# Substitutions in a nanobody designed against a RelE/ParE family toxin

The target was a type II toxin-antitoxin system RelE/ParE family toxin from Maribellus.

Target sequence: MKLYVLKIHPFAESELMDARKWYNFQKENLGDEFIREVEAKLKQIISNPHRFRKIRSDVRVAVLKRFPFSVVFSIAESHVEIYSFFHHSRNPKIWKRRTK

Starting nanobody, numbered sequentially along the chain: QVQLQESGGGLVQAGGSLRLSCAVSGSTSNILRMDWYRQAPGKQRELVASLFLSYVESYADSVKGRFTITRDNAKNTVYLQMNSLKPEDTAVYYCHARRGGGGGSGGGEDYWGQGTQVTVSS

In silico complex, binder last:
């Protein structure tokens, strides 16, 4: 089984940290629950990234179960590039500028 | 500031095992990723293993099934367990940490240890 290395766009890193902080402010430990679901989704992505649907020619999306977020990514030969941990109410232009 | 200190390198025979440690100190909040890189003489530094957040591991193809990255949060230490070592694993091994920039800035920081030598003899 091929496992991919993750490469994460710096703005996606910020989105993740900001979301964790926001959810923890809303309810104790909720941000940690969010992070756990992100981790589970990332494991699915790096073990089988082609199973997730394309929304553009080389950009795919993996939807979280409990939170209104998606992981927006692309597949390269040796790595998966994460463009965004995208909140569904935001403008998609936020991550489109990060794609090539 | 984040400081990283590797230990556990040494000389080992082919087929043997070593465990590298990376002690993490300083301002450790918002560390998103811990990695191990290696650099053999005359070669470029290459990624060996990565641990994103707490549980998302990935490995270079050359080490899959032989190396394992783990973290002990109570000790602020990241480990690289290296089994079934081969002479081609000989290199200086470096610990790396990526700290995220909050507030939409995208301005994360990278920190490197000084490295620990691993030598695998035949």

All structures and binding effects described here are model predictions, and experiments might show otherwise.

Round 1. The Leu53 to Gly variant was predicted to bind the target far worse than the starting design, which served as the first template. Leu53, in CDR2, had packed against the target's helical residues Leu16, Ile35 and Glu39. With glycine, no reliable binding pose was found. The leucine probably anchored the loop by covering a largely hydrophobic patch, which a residue without a side chain could not do.

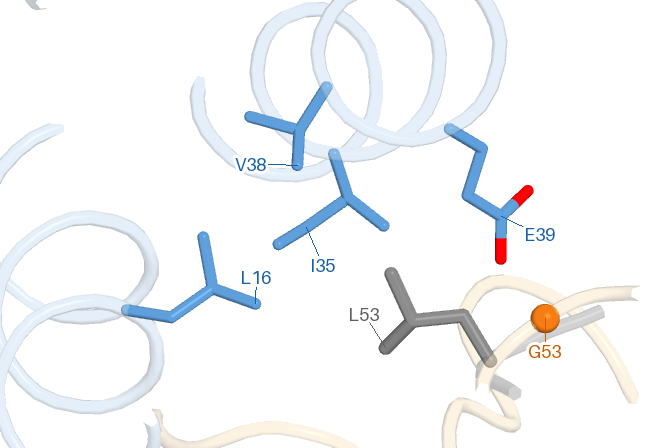
Leu53 to Gly near target Leu16, Ile35, Val38 and Glu39, with the old side chain in gray, the new residue in orange and target residues in blue. The close-ups each come from a single predicted structure, whose polar contacts are dashed; the text goes by what most predictions agree on, which may be fewer bonds.

Round 2. The Tyr55 to Ser variant engaged the target far more strongly than the template did in the model. Tyr55, in CDR2, had packed on target Glu39 and made backbone hydrogen bonds to Glu39 and Lys43. Serine kept the backbone bond to Glu39 and added side-chain hydrogen bonds to both residues. A small hydroxyl group, able to donate and accept, apparently suited this charged pair better than an aromatic ring. This variant became the template.

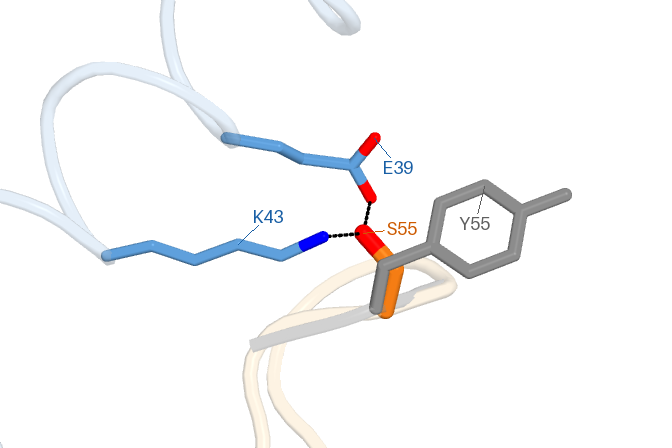
Tyr55 to Ser beside target Glu39 and Lys43.

Round 3. With Ser58 changed to Asp, the binder was expected to bind less strongly. This CDR2 position kept its packing on Val5, in the target's N-terminal stretch, and gained a hydrogen bond to that residue's backbone. However, the binder's framework Lys64 lost its bond to the backbone of target Leu3. That exchange, or the cost of placing a charge against valine, may have been unfavorable. Ser58 was retained.

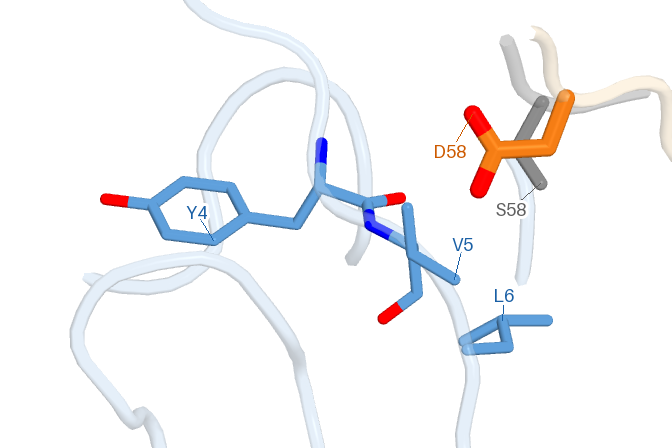
Ser58 to Asp beside target Tyr4, Val5 and Leu6.

Round 4. Leu32 to Ile was predicted to be neutral for binding, relative to the template. Both isomers packed from CDR1 against Glu13 and Met17 on a target helix, suggesting that this surface tolerated either branching pattern. The template was unchanged.

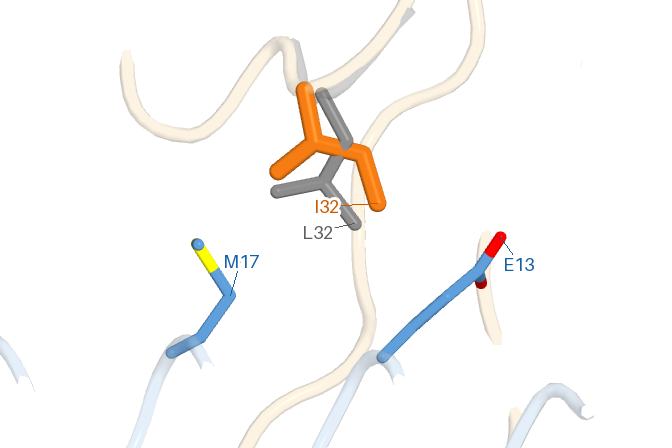
Leu32 to Ile beside target Glu13 and Met17.

Round 5. The Leu32 to Gly variant was computed to bind far worse and was discarded. Glycine made no lasting contact in place of leucine's packing on target Glu13 and Met17. Together with round 4, this implied that the position needed hydrophobic bulk more than an exact shape.

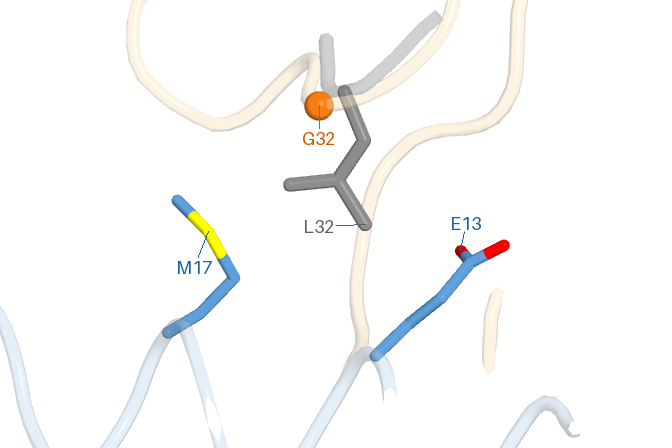
Leu32 to Gly beside target Glu13 and Met17.

Round 6. The Ser55 to Lys variant was predicted to engage the target far less strongly than the template did. Serine had hydrogen-bonded to target Glu39 and Lys43, whereas the lysine variant could not be placed on the target with confidence. Although lysine might in principle pair with Glu39, it was probably too long for the site and may have been repelled by Lys43. Ser55 was kept.

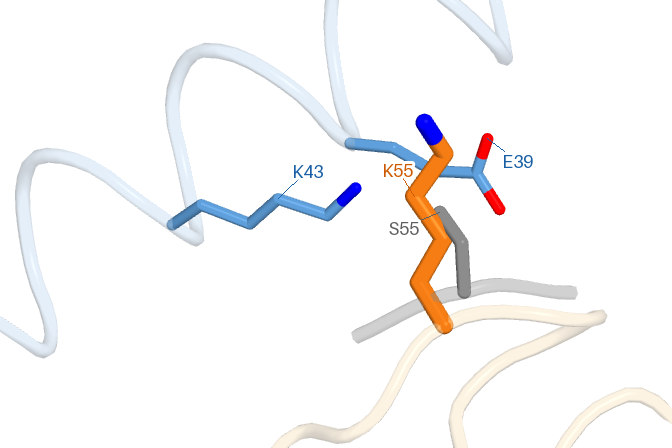
Ser55 to Lys beside target Glu39 and Lys43, with the variant laid onto the earlier design's pose.

Round 7. With Tyr59 changed to Asp, Gly101 to Asp and Gly104 to Ala, the binder was expected to bind less strongly. Position 59, in CDR2, remained at the margin, grazing target Leu3 and Val5 rather than Val5 alone. In CDR3, Gly101 and Gly104 had made backbone hydrogen bonds to target Ser14 and Asp18, respectively, while their replacements only brushed Ser14. Side chains may have restricted the glycine-rich loop, but the loss could not be assigned to any one substitution. None was carried forward.

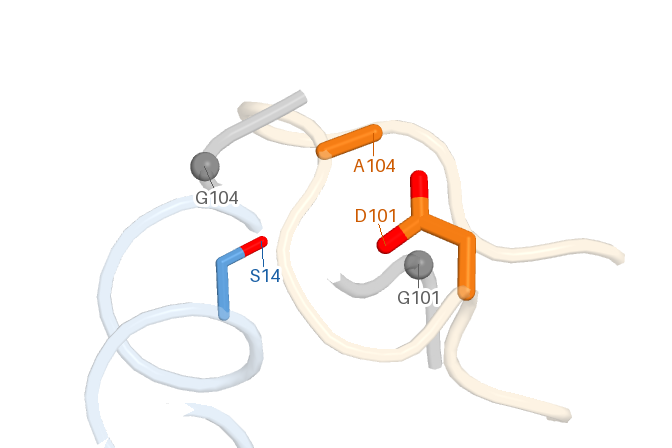
Gly101 to Asp and Gly104 to Ala near target Ser14, with the old binder laid onto the new pose.

Round 8. Ser55 to Thr was predicted to be neutral for binding, although the pose shifted. Threonine packed on target Leu6 and Ile46 instead of bonding to Glu39 and Lys43. The binder's Ser29 gained hydrogen bonds to target Arg20, and its Asn30 packed on the same residue. Meanwhile, binder Leu53 lost its contact with target Leu16, and binder Val56 lost those with Glu39 and Leu42. The gains and losses appeared to balance, and Ser55 stayed.

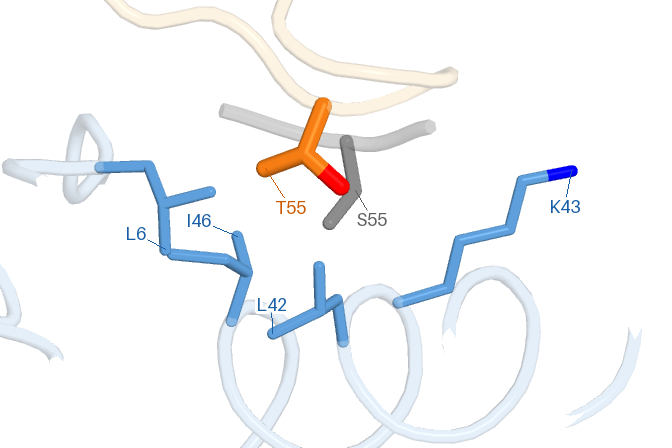
Ser55 to Thr near target Leu6, Leu42, Lys43 and Ile46, with the old binder laid onto the new pose.

Round 9. The Val56 to Leu variant bound worse in the model. Valine had packed from CDR2 against target Glu39, Leu42 and Lys43, and leucine kept only the last two. The binder's Phe52 also lost its packing on target Leu6 and Leu16, and its Lys64 lost the bond to the Leu3 backbone. The longer side chain probably disturbed the seating of the loop, and the template kept Val56.

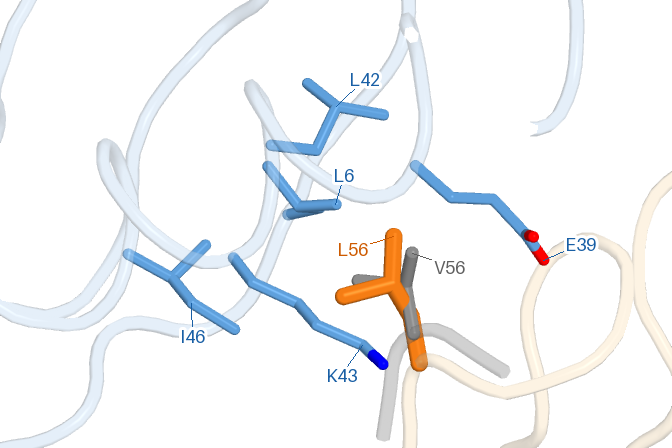
Val56 to Leu among target Leu6, Glu39, Leu42, Lys43 and Ile46.

Round 10. The variant combining Phe52 to Leu, Ser58 to Asp and Gly100 to Ala was predicted to engage the target more strongly than the template did. In CDR2, Phe52 had packed on target Leu6, Ile8, Leu16 and Leu42, of which leucine retained only Ile8. Asp58 made only slight contact with target Val5, and the bond from binder Lys64 to target Leu3 was lost. In CDR3, Ala100 packed on target Glu13 and Met17, where glycine had only grazed Glu13. This added packing was a plausible contributor, but the improvement could be credited only to the combination. All three substitutions entered the template, including the one that had been unfavorable alone in round 3.

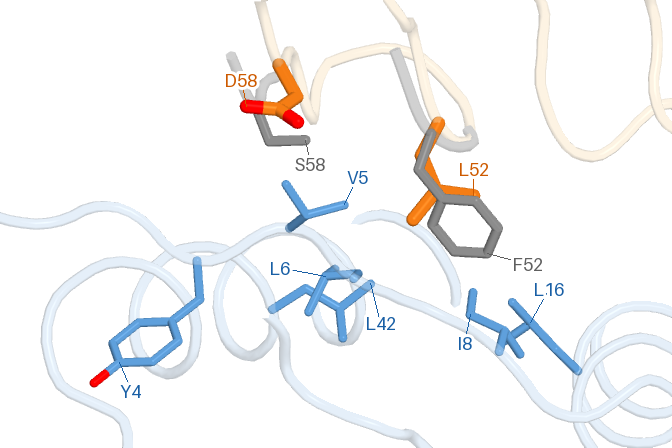
Phe52 to Leu and Ser58 to Asp near target Tyr4, Val5, Leu6, Ile8, Leu16 and Leu42.

Round 11. With Arg33 changed to Lys, the binder was expected to bind about as strongly as before. This CDR1 arginine had formed a salt bridge with target Glu13 in the starting design, but in the current template it scarcely reached that residue. Lysine made no persistent contact, so there seemed to be little to lose. Arg33 was retained.

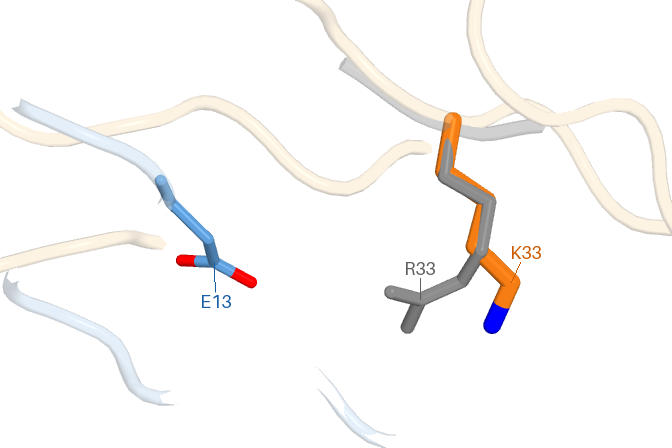
Arg33 to Lys near target Glu13.

Round 12. Glu109 to Tyr was predicted to be neutral for binding and was not adopted. Neither residue at this CDR3 position held a contact with the target, which probably explained why exchanging a charge for an aromatic ring mattered so little.

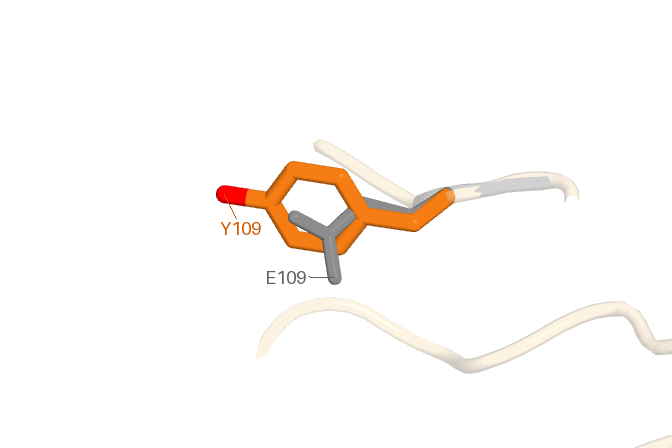
Glu109 to Tyr, with no target residue close enough to be drawn.

Round 13. The Glu57 to Thr variant was computed to bind about as well as the template. Although it lay in CDR2 next to the interface residue Val56, position 57 had no stable contact with the target as either glutamate or threonine. Glu57 stayed.

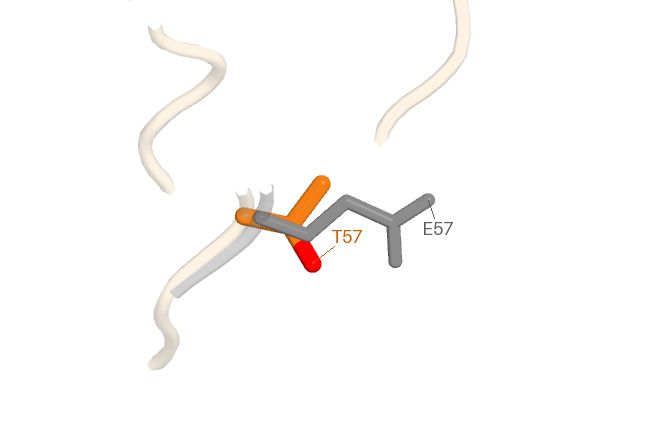
Glu57 to Thr, with no target residue near enough to be shown.

Round 14. The Tyr59 to Phe variant engaged the target more strongly than the template did in the model. Tyrosine had made no sustained contact, and phenylalanine only grazed target Lys2. The clearer changes lay elsewhere: the binder's Arg33 and Asp35 now packed on target Tyr4, and Asp35 also hydrogen-bonded to it. Removing the hydroxyl may have helped the target's N-terminal stretch settle against the nanobody, although the contacts did not show how. This variant became the template.

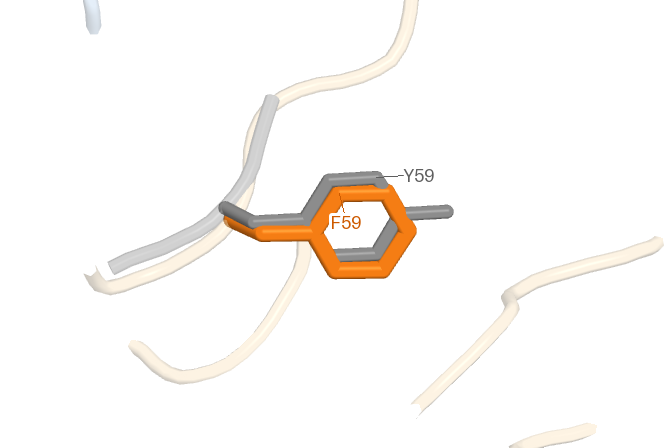
Tyr59 to Phe, with no target residue within drawing range.

Round 15. With Ser105 changed to Thr, the binder was expected to bind about as strongly as before. Both residues lightly touched target Phe11 and Ser14 from CDR3, so the extra methyl group apparently found no useful packing. The template was unchanged.

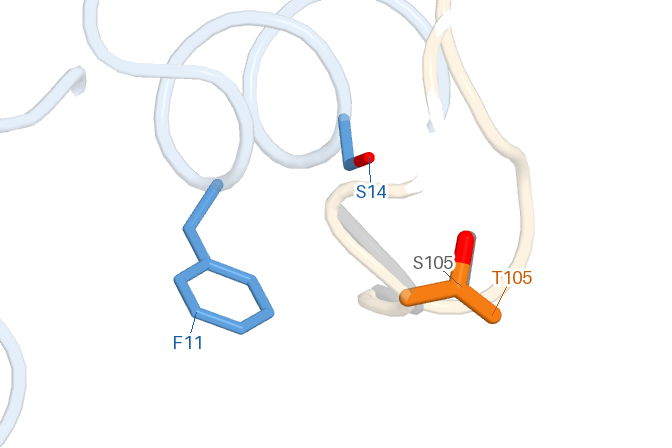
Ser105 to Thr near target Phe11 and Ser14.

Round 16. Arg33 to Leu was predicted to be highly detrimental to binding. In this template, arginine packed on target Tyr4 and hydrogen-bonded to the backbone of the strand residue Leu6. Leucine did neither, and the binder's Asp35 and framework Tyr37 also lost their hydrogen bonds to Tyr4, along with the packing by Asp35. A long, positively charged side chain thus appeared to support the network around Tyr4. Lysine, tolerated in round 11, shared those features, though it was tested before arginine had taken this role. Arg33 was kept.

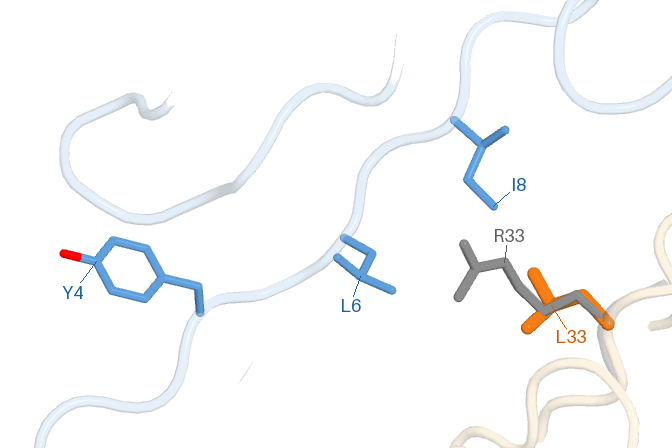
Arg33 to Leu near target Tyr4, Leu6 and Ile8.

Round 17. The Ser54 to Arg variant was computed to bind far worse. Serine, in CDR2, had hydrogen-bonded to target Glu39 through both backbone and side chain. The variant adopted a different pose, in which arginine made a salt bridge, a backbone hydrogen bond and packing contact with target Glu13. Arginine was probably too large for the original site, and its new contacts did not appear to compensate for the rearrangement. Ser54 remained.

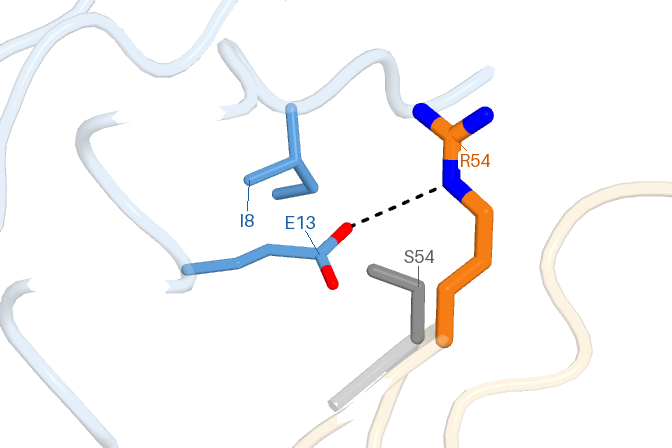
Ser54 to Arg near target Ile8 and Glu13, with the old binder laid onto the new pose.

Round 18. The Gly104 to Val variant was predicted to engage the target about as strongly as the template did. Valine only brushed target Phe11, and the backbone hydrogen bonds from binder Gly103 and Gly104 to target Asp18 disappeared, as did that from binder Gly106 to target Ser14. These bonds may have contributed little, being exposed on a flexible loop. The result also cautioned against blaming position 104 for the loss in round 7. The substitution was not adopted.

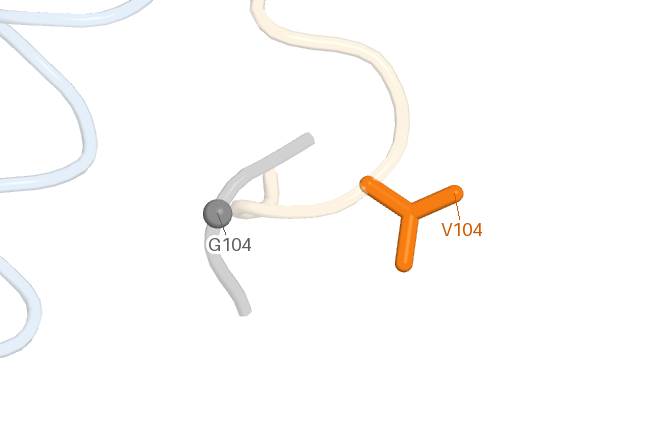
Gly104 to Val, with the old binder laid onto the new pose and no target residue close enough to be drawn.

Round 19. With Leu32 changed to Ile, now in the updated template, the binder was again expected to bind about as strongly. Packing on target Glu13 and Met17 was preserved, and the binder's Leu52 gained contact with target Leu6 without a clear benefit. Leu32 was retained.

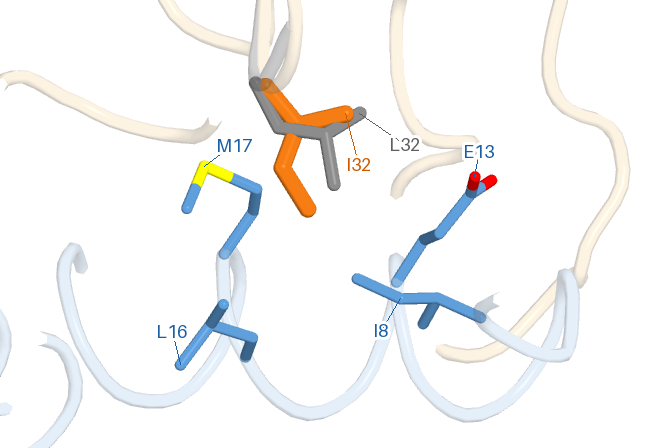
Leu32 to Ile near target Ile8, Glu13, Leu16 and Met17.

The best design overall was the template from round 14, which carried Phe52 to Leu, Tyr55 to Ser, Ser58 to Asp, Tyr59 to Phe and Gly100 to Ala. It was predicted to bind far better than the starting design, and its interface was modelled with confidence.

Final sequence: QVQLQESGGGLVQAGGSLRLSCAVSGSTSNILRMDWYRQAPGKQRELVASLLLSSVEDFADSVKGRFTITRDNAKNTVYLQMNSLKPEDTAVYYCHARRAGGGGSGGGEDYWGQGTQVTVSS

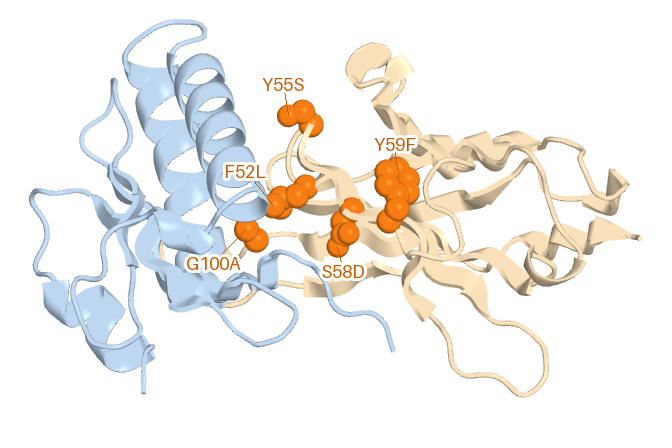
The final complex, with the target in pale blue, the binder in pale orange and the side chains that differ from the start as orange spheres.

The predictions favored a binder that covered three parts of this target. At the first, around target Leu16, Ile35, Glu39, Leu42 and Lys43, CDR2 supplied a hydrophobic anchor in Leu53, a compact neighbor in Val56, and small hydroxyl side chains at 54 and 55 to bond with the charged residues. At the second, target Glu13 and Met17 were met by leucine or isoleucine at binder position 32, alongside Ala100 and a salt bridge from Arg98 to Glu13. At the third, target Tyr4 was held by binder Arg33, Asp35 and Tyr37, with packing from Leu47 and Ser50, while Asp58 paired with target Lys2 and Leu52 packed on target Ile8. Phenylalanine was preferred to tyrosine at binder position 59, apparently for an indirect effect on this region.

The predictions disfavored glycine at binder positions 32 and 53, long basic side chains at 54 and 55, tyrosine at 55, the larger leucine at 56, and leucine in place of Arg33. Single substitutions at 57, 104, 105 and 109 made little difference to modelled binding. Overall, the models favored preserving the hydrophobic anchors and the network around target Tyr4, and meeting target Glu39 and Lys43 with short polar side chains.